Scientist: The target is a type I restriction endonuclease from Aeromonas, possibly just one domain of it: MENRAREKAFQDHIIEQLAASGWLVGESAHYDKERALYPEDLIAYVQESQPEGWQKYRKTYGEEPERHLLNAVVRSLESDERGTLWLLRHQVEDRGHRLAVATFKPDHDLNPELVERYAKNRLRVVPELVYSPHGYEGRLDLTLFLNGIPVATLELKSCFKQSLENAAAVPLRPPTGDGGQA

The starting minibinder is: GIFLDGKSYKIFENIEINEKGEIEAVIIQFVEYSEENEEIEEFDPDYDPDIRVIIEFFGEEPEIIISGEVPSESLREEGRALAEKTIEQVEESQ

The predicted pose of the binder on its target:
């Protein structure tokens, strides 16, 4: 009983720290559990970071290009040969189009397009995410998203010391972090 | 190619196959014939056709998607008819 109240207070503290660091706070109602995506962030990232590529993609489909994008991302994530890391490092491929779903931090600011695209990344935390098909038994305390793609989960159980150490280790290294050295 | 509304159209087709070897999609482009495109013999996904017909085989039922720059209703109807015929051919081959 009392542990649940303390876990919530700890969860709220972690969310406050993430928000102070520029993370967006999301809601389970905006999560698409059929696709396992936070769609508004993915769609917005692609449209805002790659307007010319999006325009071509839109022309290919005509109607509902957002739905087609989301479906293409799901197919990429469900591939036996590719997964979340591959998709984040490369791009979604659909009907000959190649659209980045994230941008790594540039080594330099010499390419202003990459710097601008990197700034468009959306980091989001969603508390108390309920996902299927095995139901609420697998409830997640905090789920972290990069451009609508789930990249990390945090379990904040009754051992507060252990939970504090784990939470401190996770929050500030998004998967799109610096990969290259000059 | 086809003749419709007083115009001749070239037809380009591309088939996408999944990792199991099954047909995942068929893309069909109708491009009005011209001297400029006489030499073009292969599908180009970046080309802007008069009509593009996409048939997706991801669910229990194929989905027909029609797009293009200047679709007439008669060209749209022809694209849909071709898509339905193509679905029959794919289902018979698999």
């Amino acid at each position: 009983m009392e542990n649940r109240a303390r876990e919530k207070a700890f969860q709220d503290h972690i969310i406050e720290q993430l928000a102070a660091s520029g993370w967006l706070v999301g809601e389970s109602a905006h999560y698409d559990k059929e696709r396992a995506l936070y769609p508004e962030d993915l769609i917005a990232y692609v449209q805002e970071s790659q307007p010319e590529g999006w325009q071509k993609y839109r022309k290919t489909y005509g109607e509902e290009p957002e739905r087609h994008l989301l479906n293409a991302v799901v197919r990429s994530l469900e591939s036996d040969e590719r997964g979340t890391l591959w998709l984040l490092r490369h791009q979604v491929e659909d009907r000959g189009h190649r659209l980045a779903v994230a941008t790594f931090k540039p080594d330099h600011d010499l390419n202003p397009e990459l710097v601008e695209r990197y700034a468009k990344n959306r980091l989001r935390v969603v508390p108390e995410l309920v996902y299927s098909p095995h139901g609420y038994e697998g409830r997640l305390d905090l789920t972290l998203f990069l451009n609508g793609i789930p990249v990390a989960t945090l379990e904040l159980k009754s051992c507060f010391k252990q939970s504090l150490e784990n939470a401190a280790a996770v929050p500030l290294r998004p998967p799109t972090g610096d990969g290259g050295q000059a | 190619g086809i003749f419709l509304d007083g115009k001749s159209y070239k037809i380009f087709e591309n088939i996408e196959i999944n990792e199991k070897g099954e047909i995942e999609a068929v893309i069909i482009q109708f491009v009005e014939y011209s001297e400029e495109n006489e030499e073009i013999e292969e599908f180009d996904p970046d080309y802007d056709p008069d009509i593009r017909v996409i048939i997706e085989f991801f669910g229990e039922e194929p989905e027909i998607i029609i797009s293009g720059e200047v679709p007439s209703e008669s060209l749209r109807e022809e694209g849909r008819a071709l898509a339905e015929k193509t679905i029959e051919q794919v289902e018979e081959s698999q």

All structures and binding outcomes here are computed rather than measured.

With R to S at position 52 of the binder, is binding tightened or loosened?

Colleague: Greatly loosened, by the look of the prediction. From the binder's fourth strand, R52 hydrogen-bonds to the backbone of target K59 and rests against T60. With serine, no reliable complex is predicted, perhaps because so short a side chain cannot reach that helix.

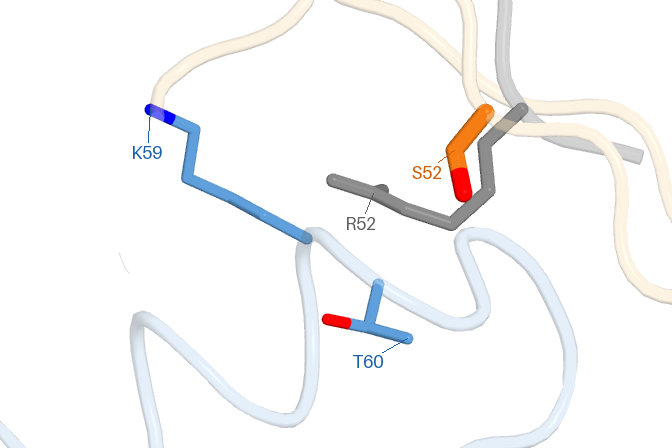
R to S at position 52 beside target K59 and T60, with the old side chain gray, the new one orange and target residues blue. The close-ups each come from a single predicted structure, whose polar contacts are dashed; the description keeps to bonds found in a majority of the models.

Scientist: True or false: E to Q at position 56 makes binding less tight than in the parent sequence.

Colleague: False; predicted binding is tighter, and this becomes the parent sequence. E56, also on the fourth strand, hydrogen-bonds to target Y61 and forms a salt bridge with R95. Glutamine keeps the Y61 bond, and hydrogen-bonds to and lies against R95. Binder E24 gains a salt bridge with R95, and binder E19 a hydrogen bond to target S79. A neutral amide may suit a site already rich in binder acids.

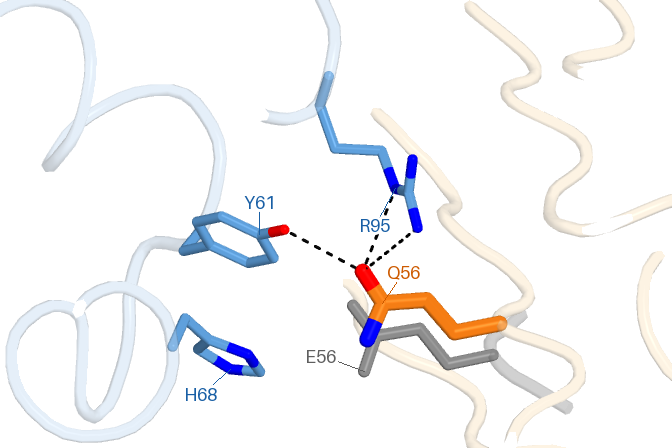
E to Q at position 56, with target Y61, H68 and R95.

Scientist: Would A to V at position 25 make the binder better?

Colleague: Probably not; it looks far worse in the prediction. A25, on the third strand, nestles against target R95. The valine mutant has no dependable docking, which suggests there is little room for a branched side chain.

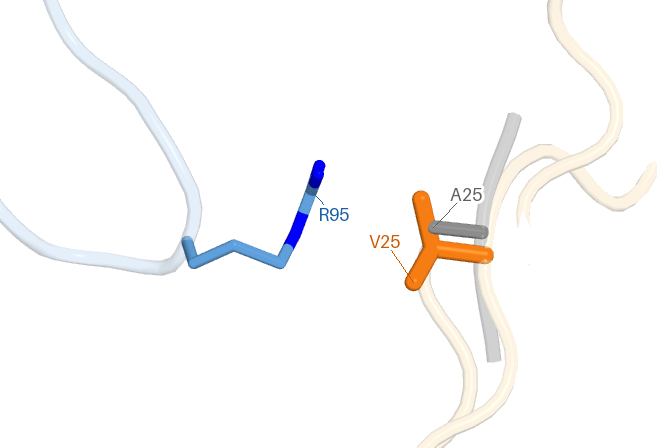
A to V at position 25, with target R95.

Scientist: Does A to H at position 25 do anything to binding at all?

Colleague: Yes, it is predicted to weaken it drastically. Alanine's contact with target R95 gives way to an uncertain placement of the whole binder. Histidine can hydrogen-bond, but its ring is probably too bulky here.

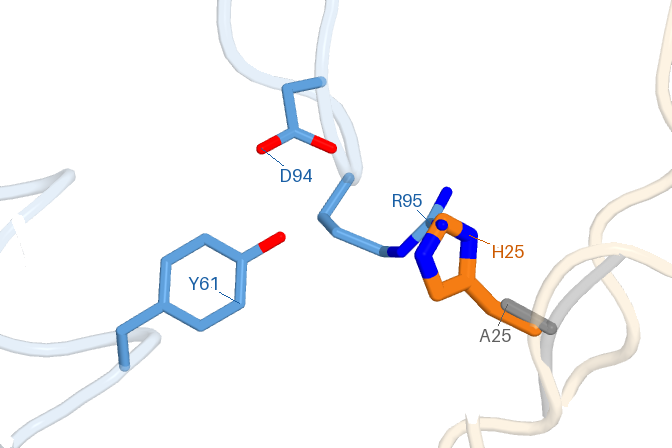
A to H at position 25, laid onto the parent's pose, with target Y61, D94 and R95.

Scientist: What's the binding verdict on R to K at position 52?

Colleague: Unfavorable: much weaker predicted binding. R52 now lies against target T60 and hydrogen-bonds to the backbone of K59 and T60, whereas lysine yields no trustworthy complex. Positive charge alone seems insufficient, and lysine lacks arginine's broad, flat tip.

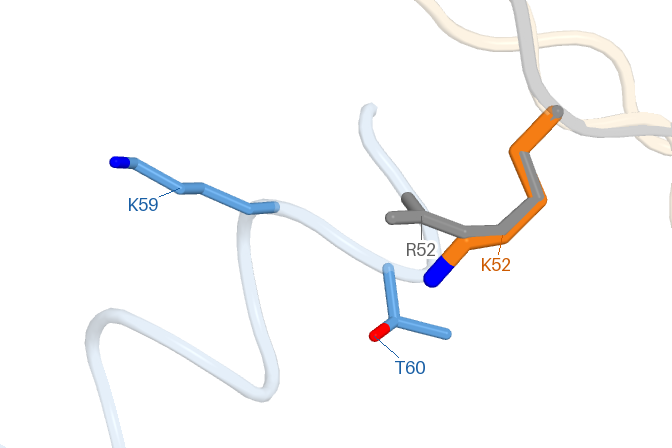
R to K at position 52, laid onto the parent's pose, with target K59 and T60.

Scientist: With F to Y at position 58, is binding tightened or loosened?

Colleague: Tightened, going by the prediction, so this is the new parent sequence. F58 sits in a binder loop and leans on target R75. Tyrosine preserves that contact and adds a hydrogen bond to R95, so its hydroxyl plausibly explains the gain.

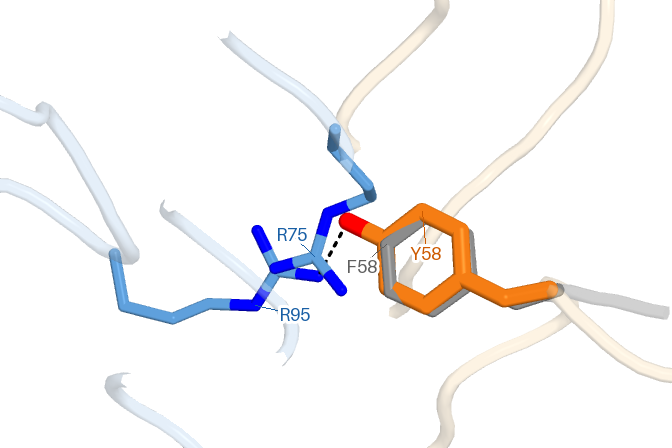
F to Y at position 58, with target R75 and R95.

Scientist: True or false: Y to E at position 58 loosens binding relative to the parent sequence.

Colleague: True, it is predicted to bind far less tightly. Glutamate still touches target R75 and replaces tyrosine's hydrogen bond to R95 with salt bridges to R75 and R95. Binder D46 also pairs with target K56, and binder A25 meets R95. Those contacts look attractive and don't explain the drop, though an aromatic face may serve better than a charge that is costly to strip of water.

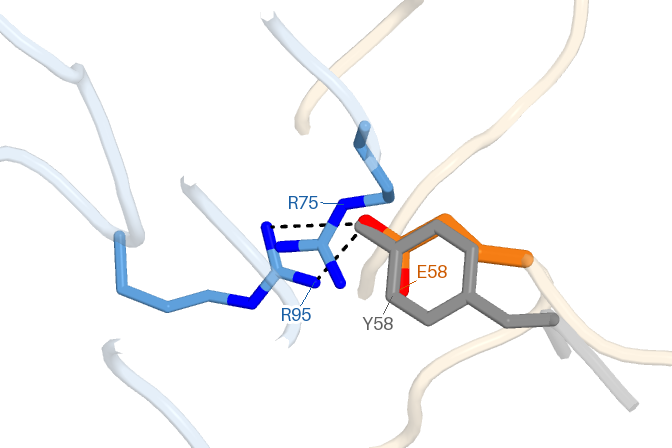
Y to E at position 58, with target R75 and R95.

Scientist: Would E to P at position 24 improve the binder?

Colleague: Probably not; the prediction looks worse. In the parent sequence, E24 on the third strand only grazes target R95. Proline makes no lasting contact, although neighboring A25 settles against R95. Proline removes a charge near that arginine and may also disturb the strand, since it lacks a backbone NH.

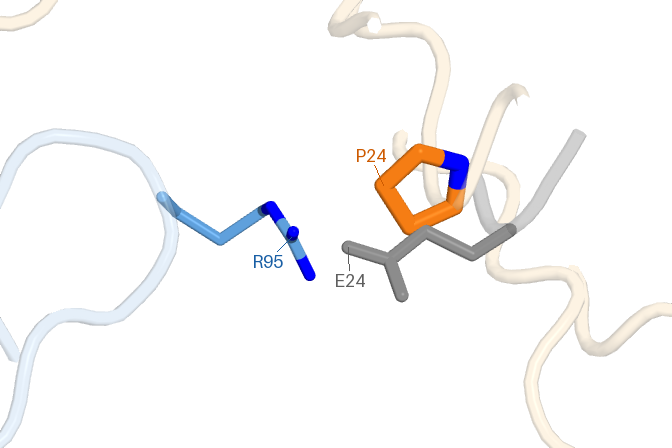
E to P at position 24, with target R95.

Scientist: Does A to N at position 25 affect binding at all?

Colleague: Yes, it sharply weakens predicted binding. Alanine only brushes target R95 in this parent sequence, yet asparagine leaves the binder without a credible pose. As with valine and histidine, size is the likely problem.

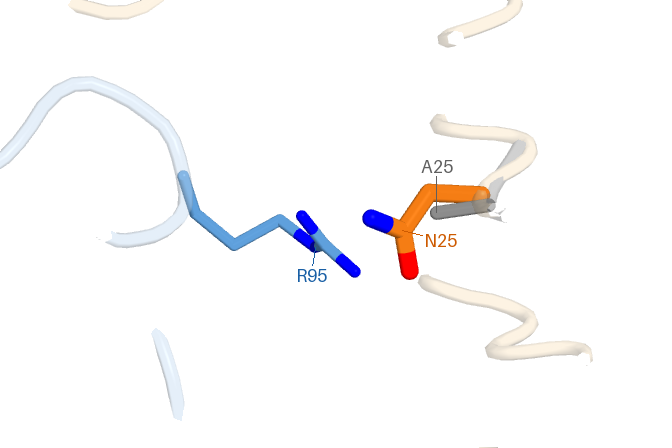
A to N at position 25, laid onto the parent's pose, with target R95.

Scientist: What's the verdict on R to K at position 52, now that the parent sequence has Y58?

Colleague: Unfavorable: predicted binding is again much weaker. Arginine's hold on target K59 and T60 is replaced by no reliable docking. The improvement at position 58 apparently cannot compensate.

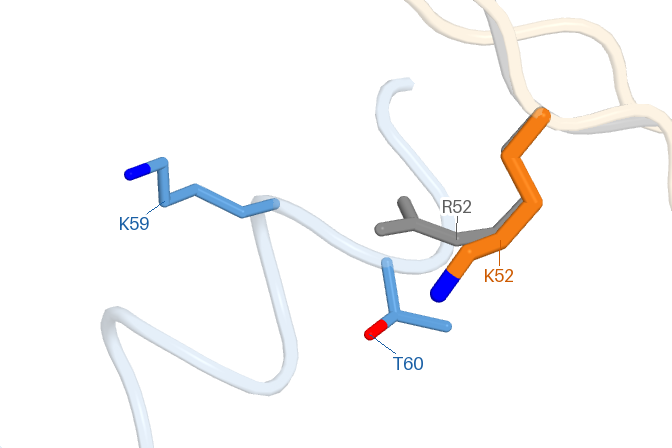
R to K at position 52, laid onto the Y58 parent's pose, with target K59 and T60.

Scientist: With E to I at position 19, does binding tighten or loosen?

Colleague: It loosens greatly in the prediction. E19, in a binder loop, lies near the like charge of target E81. Isoleucine removes that repulsion and just skims E81, so the contacts don't explain the loss. A branched, oily residue may suit this loop poorly.

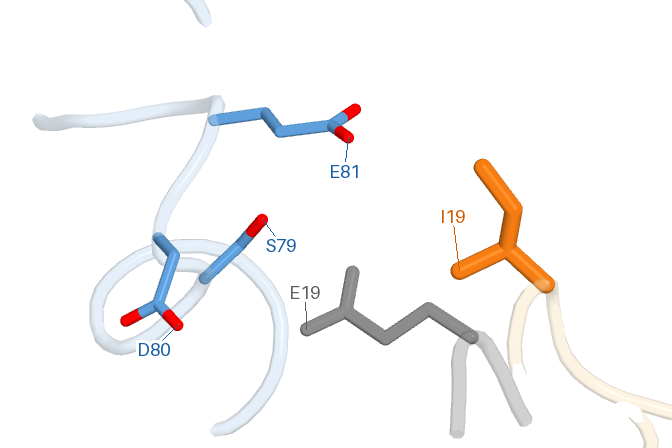
E to I at position 19, with target S79, D80 and E81.

Scientist: True or false: the mutant with E to H at position 19 binds less tightly than the parent sequence.

Colleague: False; predicted binding is roughly equal, and the parent sequence stays. Histidine also removes the like charge and only brushes target E81, while binder A25 rests against R95. The position may prefer a polar residue, but relieving the repulsion brings no evident benefit.

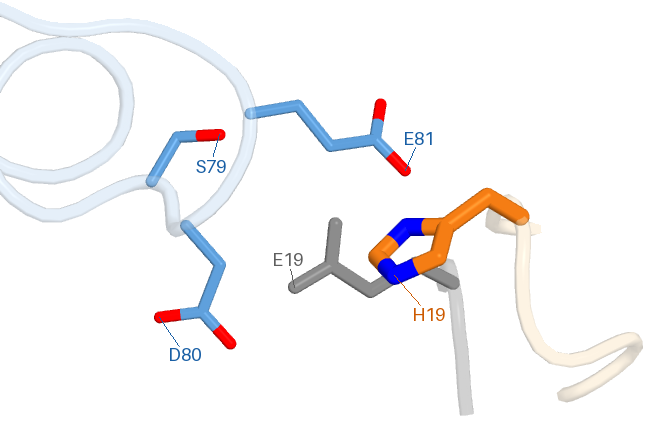
E to H at position 19, with target S79, D80 and E81.

Scientist: Would R to Q at position 52 make a better binder?

Colleague: Probably not; it is predicted to be worse, though less severely than serine or lysine. Glutamine keeps the hydrogen bond to the backbone of target T60, but loses the K59 bond and the packing against T60. It seems to do only part of arginine's job.

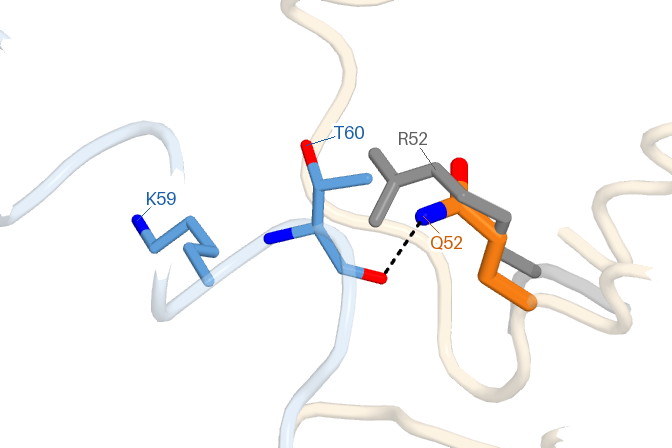
R to Q at position 52, with target K59 and T60.

Scientist: Does D to S at position 48 do anything to binding?

Colleague: Yes, it weakens it in the prediction. D48 reaches from a binder loop to form a salt bridge with target K59. Uncharged serine has no persistent contact, which suggests that the charge pair is useful.

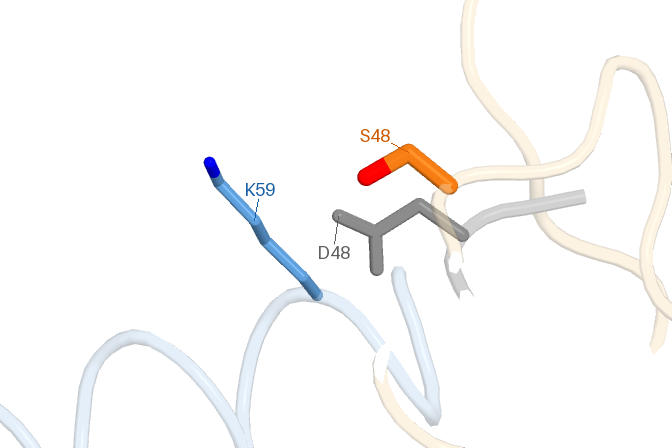
D to S at position 48, with target K59.

Scientist: What's the binding verdict on R to W at position 52?

Colleague: Indifferent: no real predicted change, so arginine stays. Tryptophan gives up the hydrogen bonds to the backbone of target K59 and T60 but still lies against T60. Meanwhile, binder P45 meets target G96, and binder Y58 gains a hydrogen bond to R75 and packing with R95. A broad, flat side chain, helped by these adjustments, may offset the lost bonds.

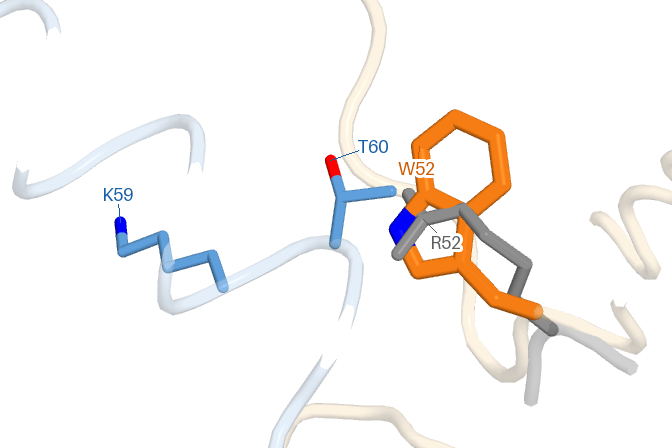
R to W at position 52, with target K59 and T60.

Scientist: With I to W at position 27, is binding tightened or loosened?

Colleague: Seemingly neither, in the prediction, so isoleucine stays. I27, on the third strand, sits against target R95. Tryptophan touches T60 as well, and binder A25 closes on R95, but binder I54 loses contact with target Y61. The gains and the loss may cancel.

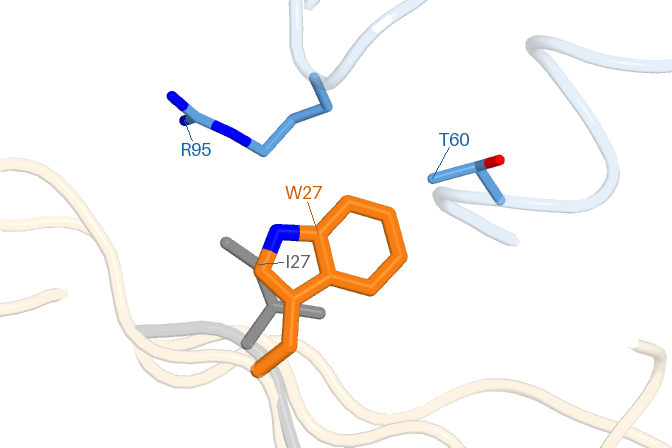
I to W at position 27, with target T60 and R95.

Scientist: True or false: P to N at position 71 gives looser binding than the parent sequence.

Colleague: False; it is predicted to bind more tightly and becomes the parent sequence. Neither residue makes lasting contact with the target from this loop, though binder A25 now sits against R95. The contacts don't really explain the gain; a more flexible loop might let the binder settle differently.

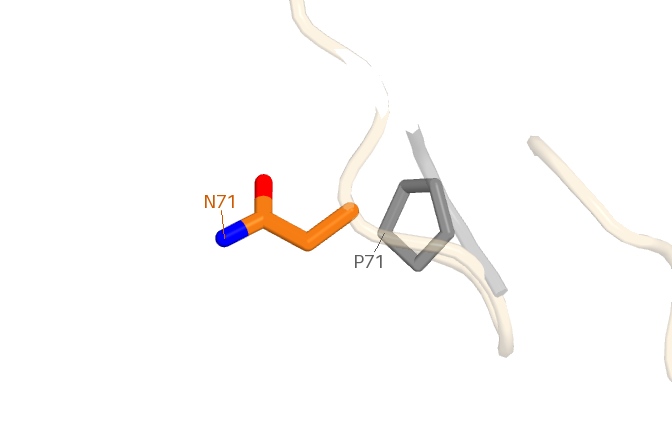
P to N at position 71, with no target residue close enough to be drawn.

Scientist: Would A to Y at position 25 make the binder better?

Colleague: Probably not; the prediction looks far worse. Alanine fits against target R95, while the tyrosine mutant has no convincing bound arrangement. Crowding would account for this and every other replacement tried here.

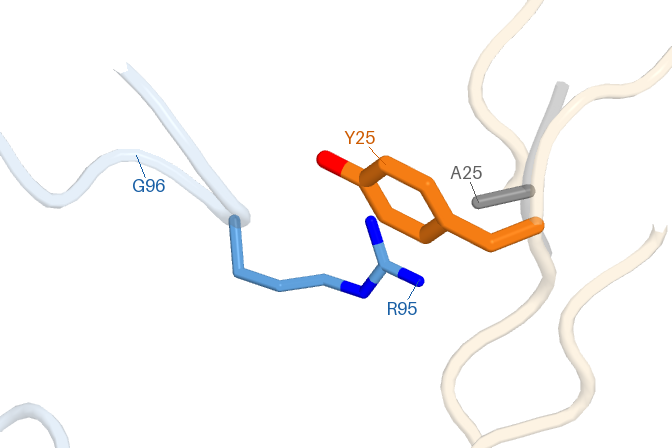
A to Y at position 25, laid onto the parent's pose, with target R95 and G96.

Scientist: Which design comes out best overall?

Colleague: The one combining E to Q at position 56, F to Y at position 58 and P to N at position 71. It has a confidently modelled interface and far better predicted binding than the start: GIFLDGKSYKIFENIEINEKGEIEAVIIQFVEYSEENEEIEEFDPDYDPDIRVIIQFYGEEPEIIISGEVNSESLREEGRALAEKTIEQVEESQ

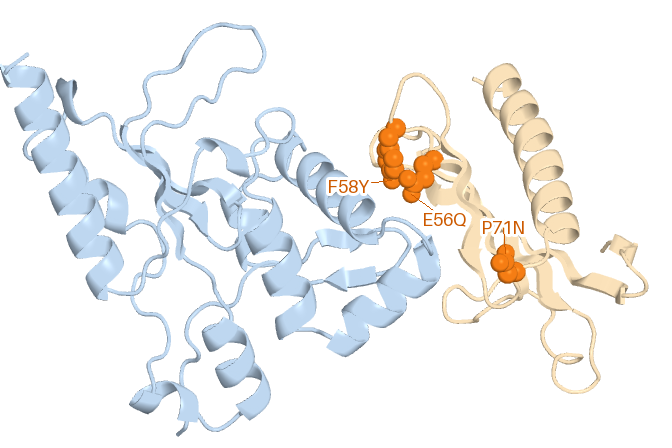
The final complex, with the target pale blue, the binder pale orange and the side chains that differ from the start as orange spheres.

Scientist: So what does this target want from a binder?

Colleague: The predictions favor surrounding target R95 with varied chemistry: acids at binder positions 16 and 24, alanine at 25, a hydrophobic residue at 27, and neutral hydrogen-bonding groups from Q56 and Y58. Q56 also bonds to target Y61, and the ring of Y58 lies against R75.

Along the target's K59 to Y61 stretch, they favor an acid at binder position 48 and a large, flat-ended side chain at 52, either arginine or tryptophan. Binder I54 and I65 supply hydrophobic contact around target Y61, S67 bonds to the backbone of T60, and E63 pairs with R67, though no mutant tests these positions or 16. Away from the interface, asparagine is preferred to proline at 71.

The predictions argue against enlarging A25, and against isoleucine at 19, proline at 24, serine at 48, and serine, lysine or glutamine at 52. They also disfavor trading the ring at 58 for an acid, even though it forms salt bridges with the target's arginines.